Mutating a minibinder against MORN repeat containing 2

The target was MORN repeat containing 2 from jawed vertebrates, possibly a single domain of the protein: NQVAVCAELLFLSLQATELAAQGESQSSENLSSTPVSTPEVFKINFIFPNGDKYDGDCTRTSSGIFERNGIGIHTTPNGIVYTGSWKDDKMNGFGRLEHFSGAVYEGNFKDNMFHGLGTYTFPTGAKYTGNFNENRVEGEGQYTDIHGLEWCGNFHFTAAPGLRLKLHM

The starting design was a minibinder of 77 residues: MTKEEAIESALSMFKELLEMYFELTDDPEEEEEYDVDMTSLDDDGSSFRFRIKMKGKKDKDGEKEYEVEIISVEYDD

Computed backbone of the complex, before any changes:
């Protein structure tokens, strides 16, 4: 079910947020308060309490919190894998997010969300390549169905979000 | 290929992309409308214009529920 696949991608994003809050208590490393003018990058293998794993670049904040920063692989116990760039404990820059059902996003991320150019492969094998903004498909892109039929699409948002917010007030 | 086959392919793409978006959204209760233009890249250059409405909400058990409504489809040769 494509709905379940998408929900699990959001679960990975929520796990990334929780690492920043919990990193200080789950690190077995040094509690030094040494000031740093530029963050020193560490290579680590870390296992979170929920069973998630991180293998990659990490930095330590001035308060002693570990943050994923650089290139790394984050894996959940049920087989969701992110491989790519991290900034301040968030998926950011180029990366690949894989789900065990076969759903895959490869492209740019900003703050744990699909952003910029990317390709989403559905579990059926169909693909969409185009621009994303905060997980939303916007603008031009190309869709290839499971039979190889290709479409050029253009997504235009037609409703003003501010108008809808006023109506909800 | 037939007009009906082309329309079905485009609608399948649209449904998949909207389902992806609704699952990635933390606040699914907002209503949004889209115009989507699609053009075949294969050999006949068929063009479609879809007007769609999306909305989501949570049921009383906290489960996400969403609805995709296709308001209209126009086909140009």
């Amino acid at each position: 079910n494509q709905v379940a696949v998408c929900a699990e991608l959001l679960f990975l994003s929520l796990q990334a947020t929780e690492l920043a809050a919990q990193g200080e208590s789950q690190s077995s490393e040094n509690l030094s308060s040494t000031p740093v003018s530029t963050p020193e990058v560490f290579k680590i293998n870390f296992i979170f309490p929920n069973g998630d794993k991180y293998d990659g670049d990490c930095t330590r904040t001035s308060s002693g919190i570990f943050e994923r920063n650089g290139i790394g692989i984050h894996t959940t116990p049920n087989g969701i894998v992110y491989t790519g760039s991290w900034k301040d404990d968030k998926m950011n820059g180029f990366g690949r997010l894989e789900h065990f059902s076969g759903a895959v996003y490869e492209g740019n991320f900003k703050d744990n969300m699909f952003h910029g150019l990317g390709t989403y492969t559905f579990p059926t094998g169909a693909k969409y390549t185009g621009n994303f903004n905060e997980n939303r498909v916007e603008g031009e892109g190309q869709y290839t169905d499971i039979h190889g039929l290709e479409w050029c699409g253009n997504f235009h948002f037609t409703a003003a979000p501010g108008l809808r917010l006023k109506l909800h007030m | 290929m037939t007009k009906e086959e082309a329309i079905e392919s485009a609608l399948s793409m649209f449904k998949e992309l909207l389902e992806m978006y609704f699952e990635l959204t933390d606040d699914p209760e907002e209503e949004e409308e889209y115009d989507v233009d699609m053009t075949s890249l294969d050999d006949d250059g068929s063009s479609f214009r879809f007007r769609i409405k999306m909305k989501g909400k949570k049921d009383k058990d906290g489960e996400k529920e969403y609805e995709v409504e296709i308001i209209s489809v126009e086909y140009d040769d």

Every structure and outcome described here reflects a computer model's assessment of the interface, and none was measured in a laboratory.

The site lay mainly on the target's β-strands and was rich in aromatic side chains. The binder's first helix rested across this surface, placing Met13, Leu17 and Met20 among target residues Tyr120, Phe122, Tyr128, Phe132, Tyr143 and Phe155. The binder's first strand ran antiparallel to the target segment from Glu150 to Thr158, joined to it by backbone hydrogen bonds. Target Trp151 and Asp145 lay toward one end of the site, and Arg136 and Phe157 toward the other.

In each round, a script introduced mutations into the best design so far, called the reference. A variant replaced the reference only if its predicted affinity was higher.

Round 1. The mutation D37Q lowered predicted affinity. In the reference, Asp37 on the binder's first strand formed a backbone hydrogen bond with target Asn154, whereas the variant could not be placed reliably on the target. Glutamine offers the same backbone groups, so the loss of charge or the longer side chain may have mattered, but the contacts did not show how. The starting design remained the reference.

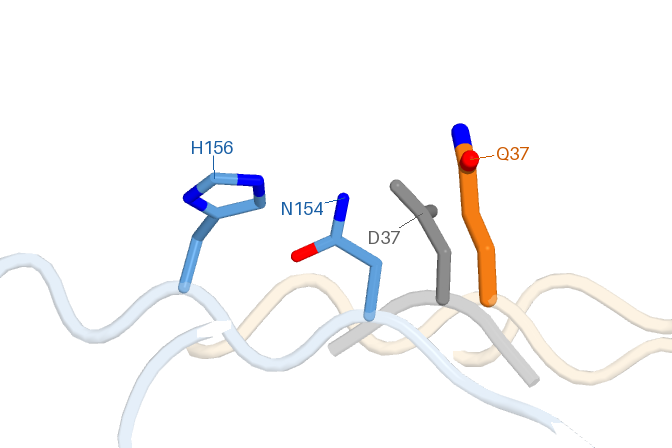
D37Q near target Asn154 and His156, with the old side chain in gray, the new one in orange and target residues in blue. Dashes in these pictures mark polar contacts in a single prediction; a bond that most other predictions lack is treated as absent in the text.

Round 2. With M13Q and E19L, both in the first helix, predicted affinity fell. Binder Met13 had rested against target Tyr143 and Phe155, while Glu19 had no consistent partner on the target. The variant's binding geometry was uncertain. Burying a polar amide where a flexible, nonpolar methionine had met aromatic rings was a plausible cost, although it could not be separated from the effect of E19L. Both mutations were discarded.

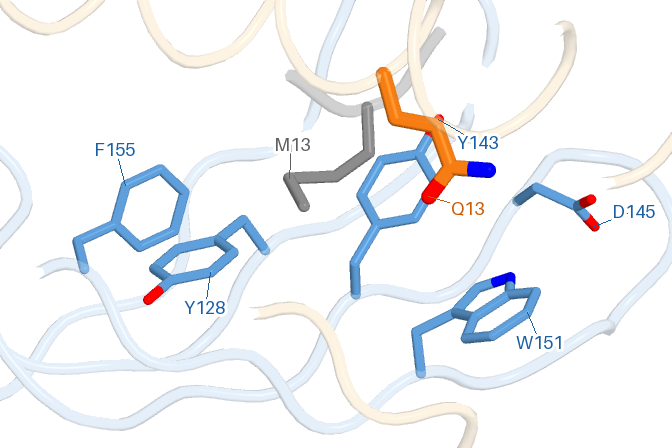
M13Q, overlaid on the earlier design's pose, with target Tyr128, Tyr143, Asp145, Trp151 and Phe155.

Round 3. D35Q decreased predicted affinity. Binder Asp35, in the first strand, had paired with the backbone of target His156 and lain against Thr158. No dependable arrangement emerged for the glutamine variant, leaving the cause unclear. As in round 1, a residue that bonded through its backbone was nevertheless sensitive to a change of side chain, and the aspartate was kept.

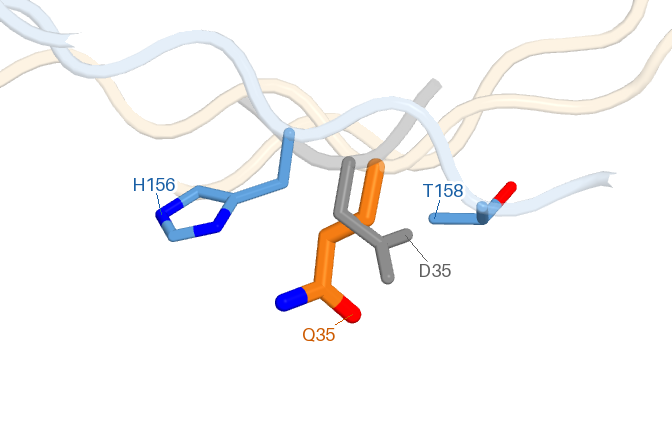
D35Q, overlaid on the earlier design's pose, beside target His156 and Thr158.

Round 4. After the helix mutation Y21D, predicted affinity fell. Binder Tyr21 had both leaned against target Arg136 and hydrogen-bonded to it. An aspartate can in principle form a salt bridge with arginine, but the variant gave no trustworthy complex. The short side chain probably lacked the reach and the broad surface of the tyrosine ring. Tyr21 stayed in the binder.

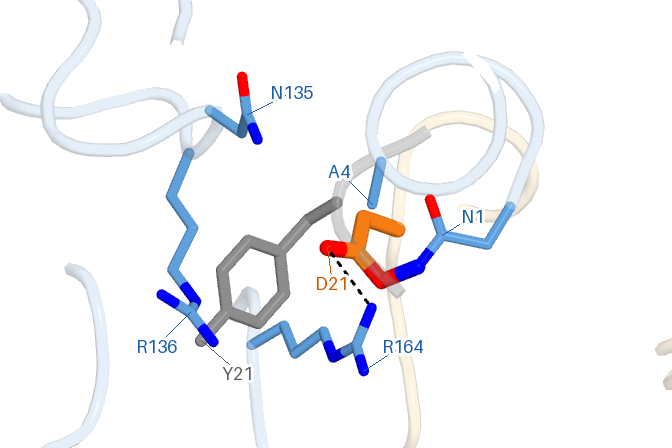
Y21D with target residues including Asn135, Arg136 and Arg164.

Round 5. E33F, in the first strand, brought a decrease in predicted affinity. Binder Glu33 had been hydrogen-bonded through its backbone to target Thr158, and the variant's position on the target was poorly defined. Phenylalanine generally suits β-strands, but a large hydrophobic ring may have found no suitable shelter here. The reference was unchanged.

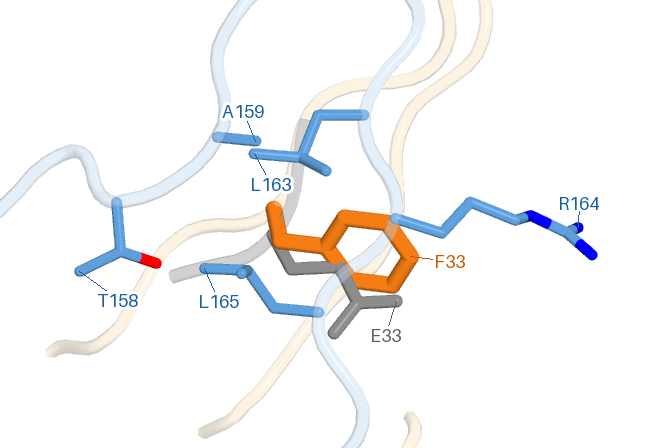
E33F with target Thr158, Ala159, Leu163, Arg164 and Leu165.

Round 6. The pair E23D and V36F left predicted affinity about the same. In the helix, binder residue 23 exchanged its contact with target Val3 for one with Asn1. In the strand, Phe36 met target Phe155, as valine had. The binder shifted, bringing its Met20 against target Val137 while separating its Glu32 from target Phe157 and its Leu41 from target Trp151. These gains and losses may have balanced, and neither mutation was carried forward.

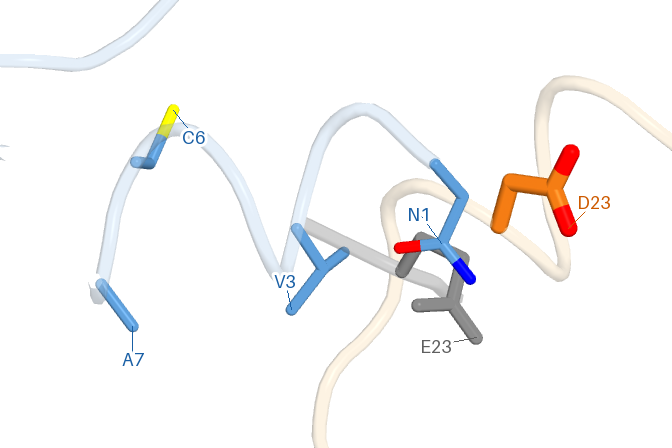
E23D near target Asn1, Val3, Cys6 and Ala7.

Round 7. When E16K and D35T were combined, predicted affinity fell sharply. Glu16 in the binder's helix had lain against target Phe122 and hydrogen-bonded to Thr124 and Tyr143, while binder Asp35 had paired with target His156. The variant had no reliable placement. Lysine reverses the charge and cannot accept hydrogen bonds from hydroxyl groups as a carboxylate does, which offered a likely explanation. Position 35 had already proved sensitive, however, so D35T may have contributed. Both were dropped.

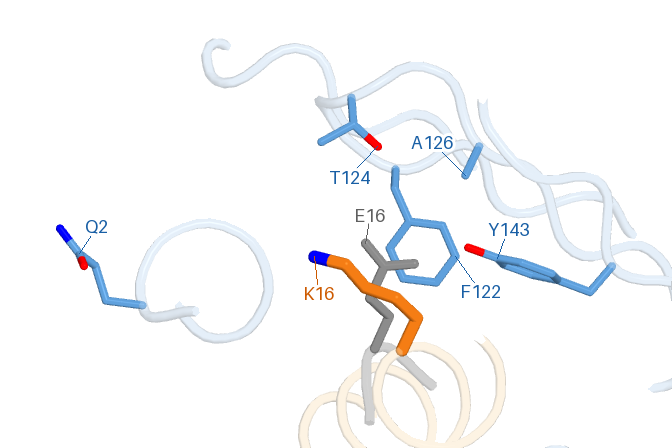
E16K with target Gln2, Phe122, Thr124, Ala126 and Tyr143.

Round 8. With Y34L and M38A, both in the first strand, predicted affinity rose. The smaller side chains kept their partners, Leu34 touching target Phe157 and Ala38 touching target Trp151. As the binder shifted, its Tyr21 and Met54 reached target Phe157, and its Glu31 formed a backbone hydrogen bond with target Ala160. In exchange, binder Glu32 left target Phe157, Glu33 lost a hydrogen bond to target Thr158, and Leu41 left target Gln142. Reduced bulk may have let the binder settle better against the aromatic rings, although neither mutation could be credited alone. This variant became the reference.

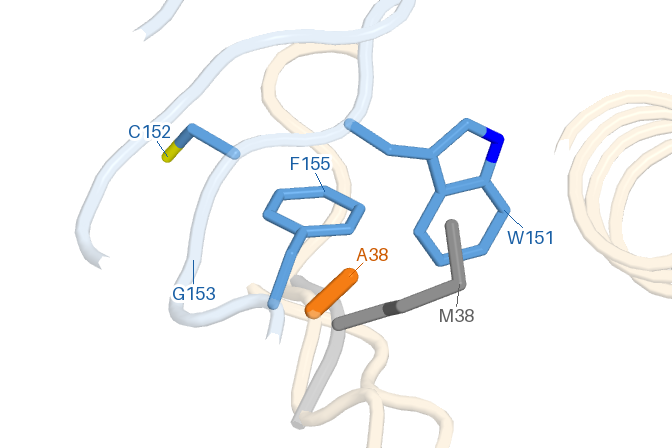
M38A beside target Trp151, Cys152, Gly153 and Phe155.

Round 9. T39S and L41K, farther along the same strand, increased predicted affinity. Ser39 preserved the backbone hydrogen bond to target Cys152. Leu41 had touched target Glu150 and Cys152 and paired with the Glu150 backbone, but Lys41 made no persistent contact. The binder moved again: its Met54 left target Phe157, while its Leu17, Leu18 and Tyr21 gained contacts with target Phe122, Phe157 and Asn135, respectively. Better seating of the helix may have outweighed the loss along the strand. Both mutations joined the reference.

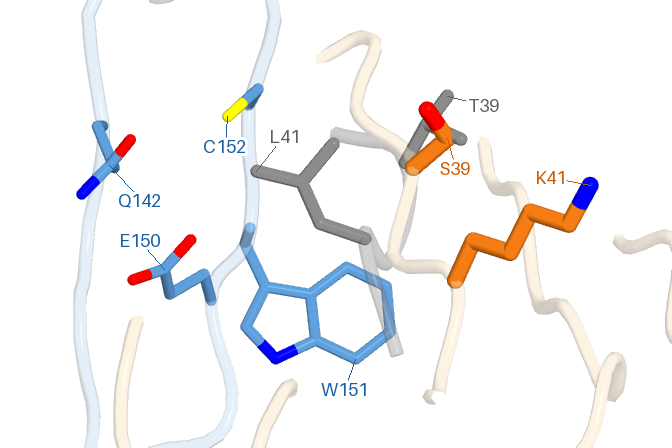
T39S and L41K with target Gln142, Glu150, Trp151 and Cys152.

Round 10. The loop mutation D26H made predicted affinity fall. Binder Asp26 had no stable contact with the target, whereas His26 reached target Ala7. At the same time, the helix contacts gained in round 9 disappeared. A new contact at the periphery seemed a poor exchange for packing nearer the center, and the mutation was not kept.

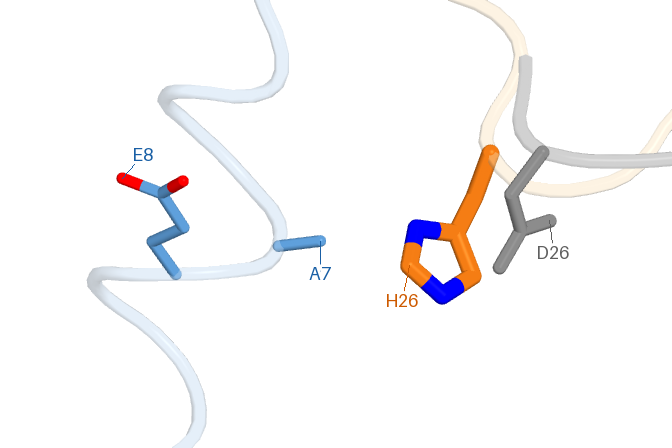
D26H near target Ala7 and Glu8.

Round 11. L24F in the first helix and F48W in the second strand together decreased predicted affinity. Binder Leu24 had touched target Phe114 and Asn135. Phe24 spread across target Leu97, His99, Phe114 and Tyr120 and made a backbone hydrogen bond to Asn135, while binder Trp48 kept the contact with target Trp151. Binder Leu17, Met20 and Glu23 also gained interactions with target Val137, Phe114 and His99, respectively. These added contacts did not explain the decrease, though either larger ring might have strained the interface or the binder's fold. The reference stood.

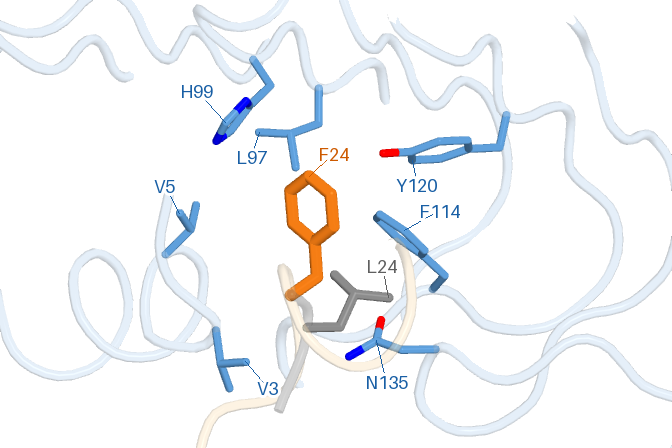
L24F among target residues including Leu97, His99, Phe114, Tyr120 and Asn135.

Round 12. With S9R, in the first helix, predicted affinity increased. Binder Ser9 had hydrogen-bonded to target Asp145 and Trp151 and touched the tryptophan. Arg9 instead formed a salt bridge with Asp145 and lay against target His147, and binder Ser40 gained a contact with target Leu149. The long side chain and its flat, positively charged guanidinium group appeared well suited to an acid with a histidine beside it. S9R was carried forward.

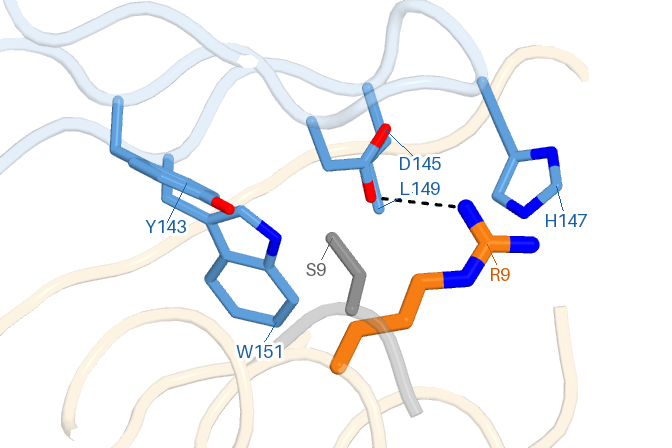
S9R with target Tyr143, Asp145, His147, Leu149 and Trp151.

Round 13. R9K and D37N produced a large fall in predicted affinity. Lys9 retained the salt bridge to target Asp145 but lost the contact with His147, and binder Ser40 parted from target Leu149. Asn37 retained the backbone bond to target Asn154. Positive charge alone may therefore have been insufficient at position 9. Equally, D37N removed the same negative charge as D37Q had in round 1, so either mutation could have been responsible. Neither was retained.

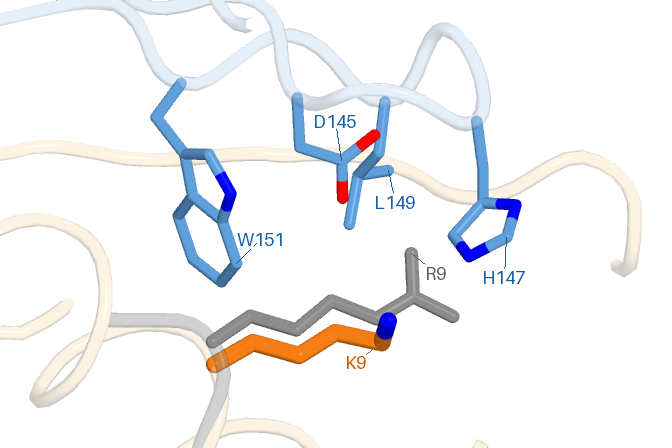
R9K beside target Asp145, His147, Leu149 and Trp151.

Round 14. When L18V in the helix was paired with V36L in the strand, predicted affinity decreased. Leu18 had reached target Phe157, but the shorter Val18 found no lasting partner, while Leu36 still met target Phe155. Binder Ala10 gained a contact with target Trp151, but Met13, Leu17 and Tyr21 lost theirs with target Phe155, Phe122 and Asn135, respectively. Valine's shorter reach and lower helix propensity may have loosened the helix, or the larger Leu36 may have displaced it. Both mutations were set aside.

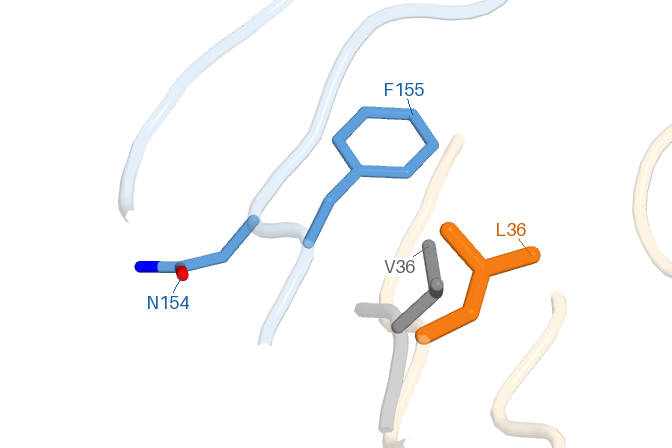
V36L next to target Asn154 and Phe155.

Round 15. E23D, this time alone, lowered predicted affinity. Binder Glu23 only grazed target residues Gln2 to Val5, and Asp23 did likewise while also brushing target Tyr120. Elsewhere, binder Glu16, Met20 and Glu31 gained interactions with target Thr124, Val137 and Ala160, respectively, but Leu17 lost target Phe122 and Tyr128, and Leu18 lost target Phe157. Aspartate favors helices less than glutamate and may have disturbed this packing. V36F might have masked such a cost in round 6, although the reference then was different. Glu23 was kept.

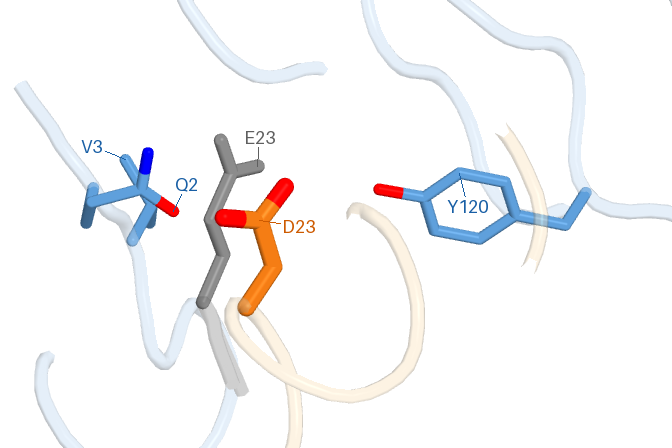
E23D with target Gln2, Val3 and Tyr120.

Round 16. R9S and L34Y restored two starting residues, and predicted affinity fell steeply. Ser9 returned to hydrogen bonding with target Asp145 and Trp151, giving up the salt bridge and the contact with His147. Tyr34, like leucine, touched target Phe157. Binder Ala10 and Ala38 gained contacts with target Trp151, and Ala38 also with Phe155, but the helix contacts acquired in round 9 were lost. The result agreed with the benefit of arginine in round 12, without isolating the part played by position 34. The reference was retained.

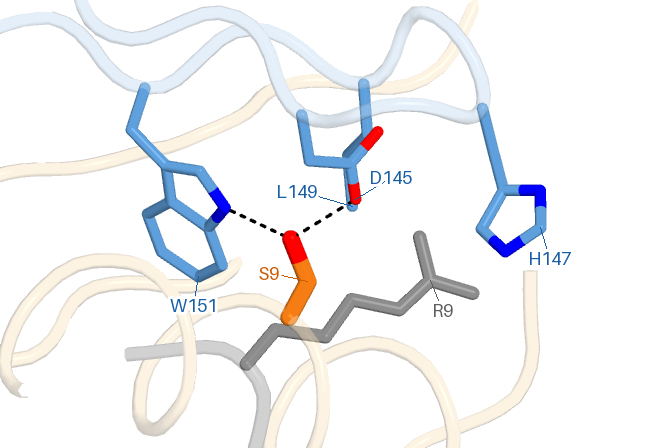
R9S with target Asp145, His147, Leu149 and Trp151.

Round 17. After L24V, at the end of the first helix, predicted affinity rose. Val24 touched target Phe114 and Asn135 just as leucine had, so the contacts did not account for the gain. A compact side chain may have fitted this edge of the site more easily, an interpretation consistent with the decrease when phenylalanine was tried alongside F48W. The variant became the reference.

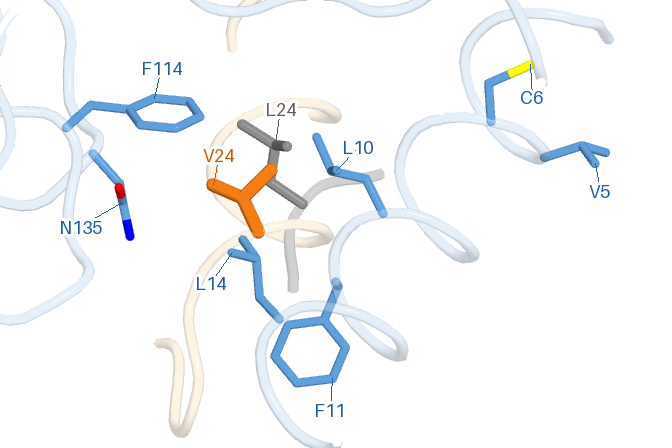
L24V among target residues including Leu10, Phe11, Phe114 and Asn135.

The best design overall came from round 17 and carried S9R, L24V, Y34L, M38A, T39S and L41K. Its predicted affinity was far higher than that of the starting design, and its interface was modelled with confidence.

Its sequence was: MTKEEAIERALSMFKELLEMYFEVTDDPEEEEELDVDASSKDDDGSSFRFRIKMKGKKDKDGEKEYEVEIISVEYDD

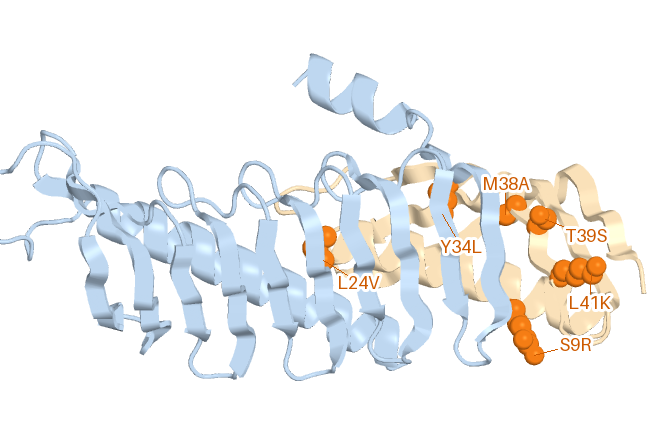
The whole final complex, with the target in pale blue, the binder in pale orange and side chains that differ from the start as orange spheres.

Taken together, the predictions favored a binder that paired a strand with the target and covered the neighboring aromatic surface with a helix. On that helix, hydrophobic Met13, Leu17, Leu18 and Met20 carried the packing against target rings, including Tyr120, Phe122, Tyr143, Phe155 and Phe157. Around them, the preferred binder residues were arginine at position 9 for target Asp145 and His147, a hydrogen-bond-accepting glutamate at 16 for target Thr124 and Tyr143, tyrosine at 21 for target Arg136, and a compact valine at 24 for target Phe114 and Asn135. Of the retained mutations, only S9R and L24V were shown to raise predicted affinity individually.

Along the strand, binder positions 33, 35, 37 and 39 supplied backbone hydrogen bonds to target Thr158, His156, Asn154 and Cys152, while binder Glu32 formed a salt bridge with target Arg136 and Val36 touched target Phe155. The predictions favored keeping the acidic residues at 33, 35 and 37, and favored Leu34 with Ala38 and Ser39 with Lys41 as pairs. They disfavored glutamine at 35 or 37, phenylalanine at 33, aspartate at 21 or 23, and histidine at 26. Less certainly, because these came from paired mutations, they argued against a polar residue at 13, lysine at 9 or 16, a shorter side chain at 18, and added bulk at 24 or 48, even when that bulk touched more of the target.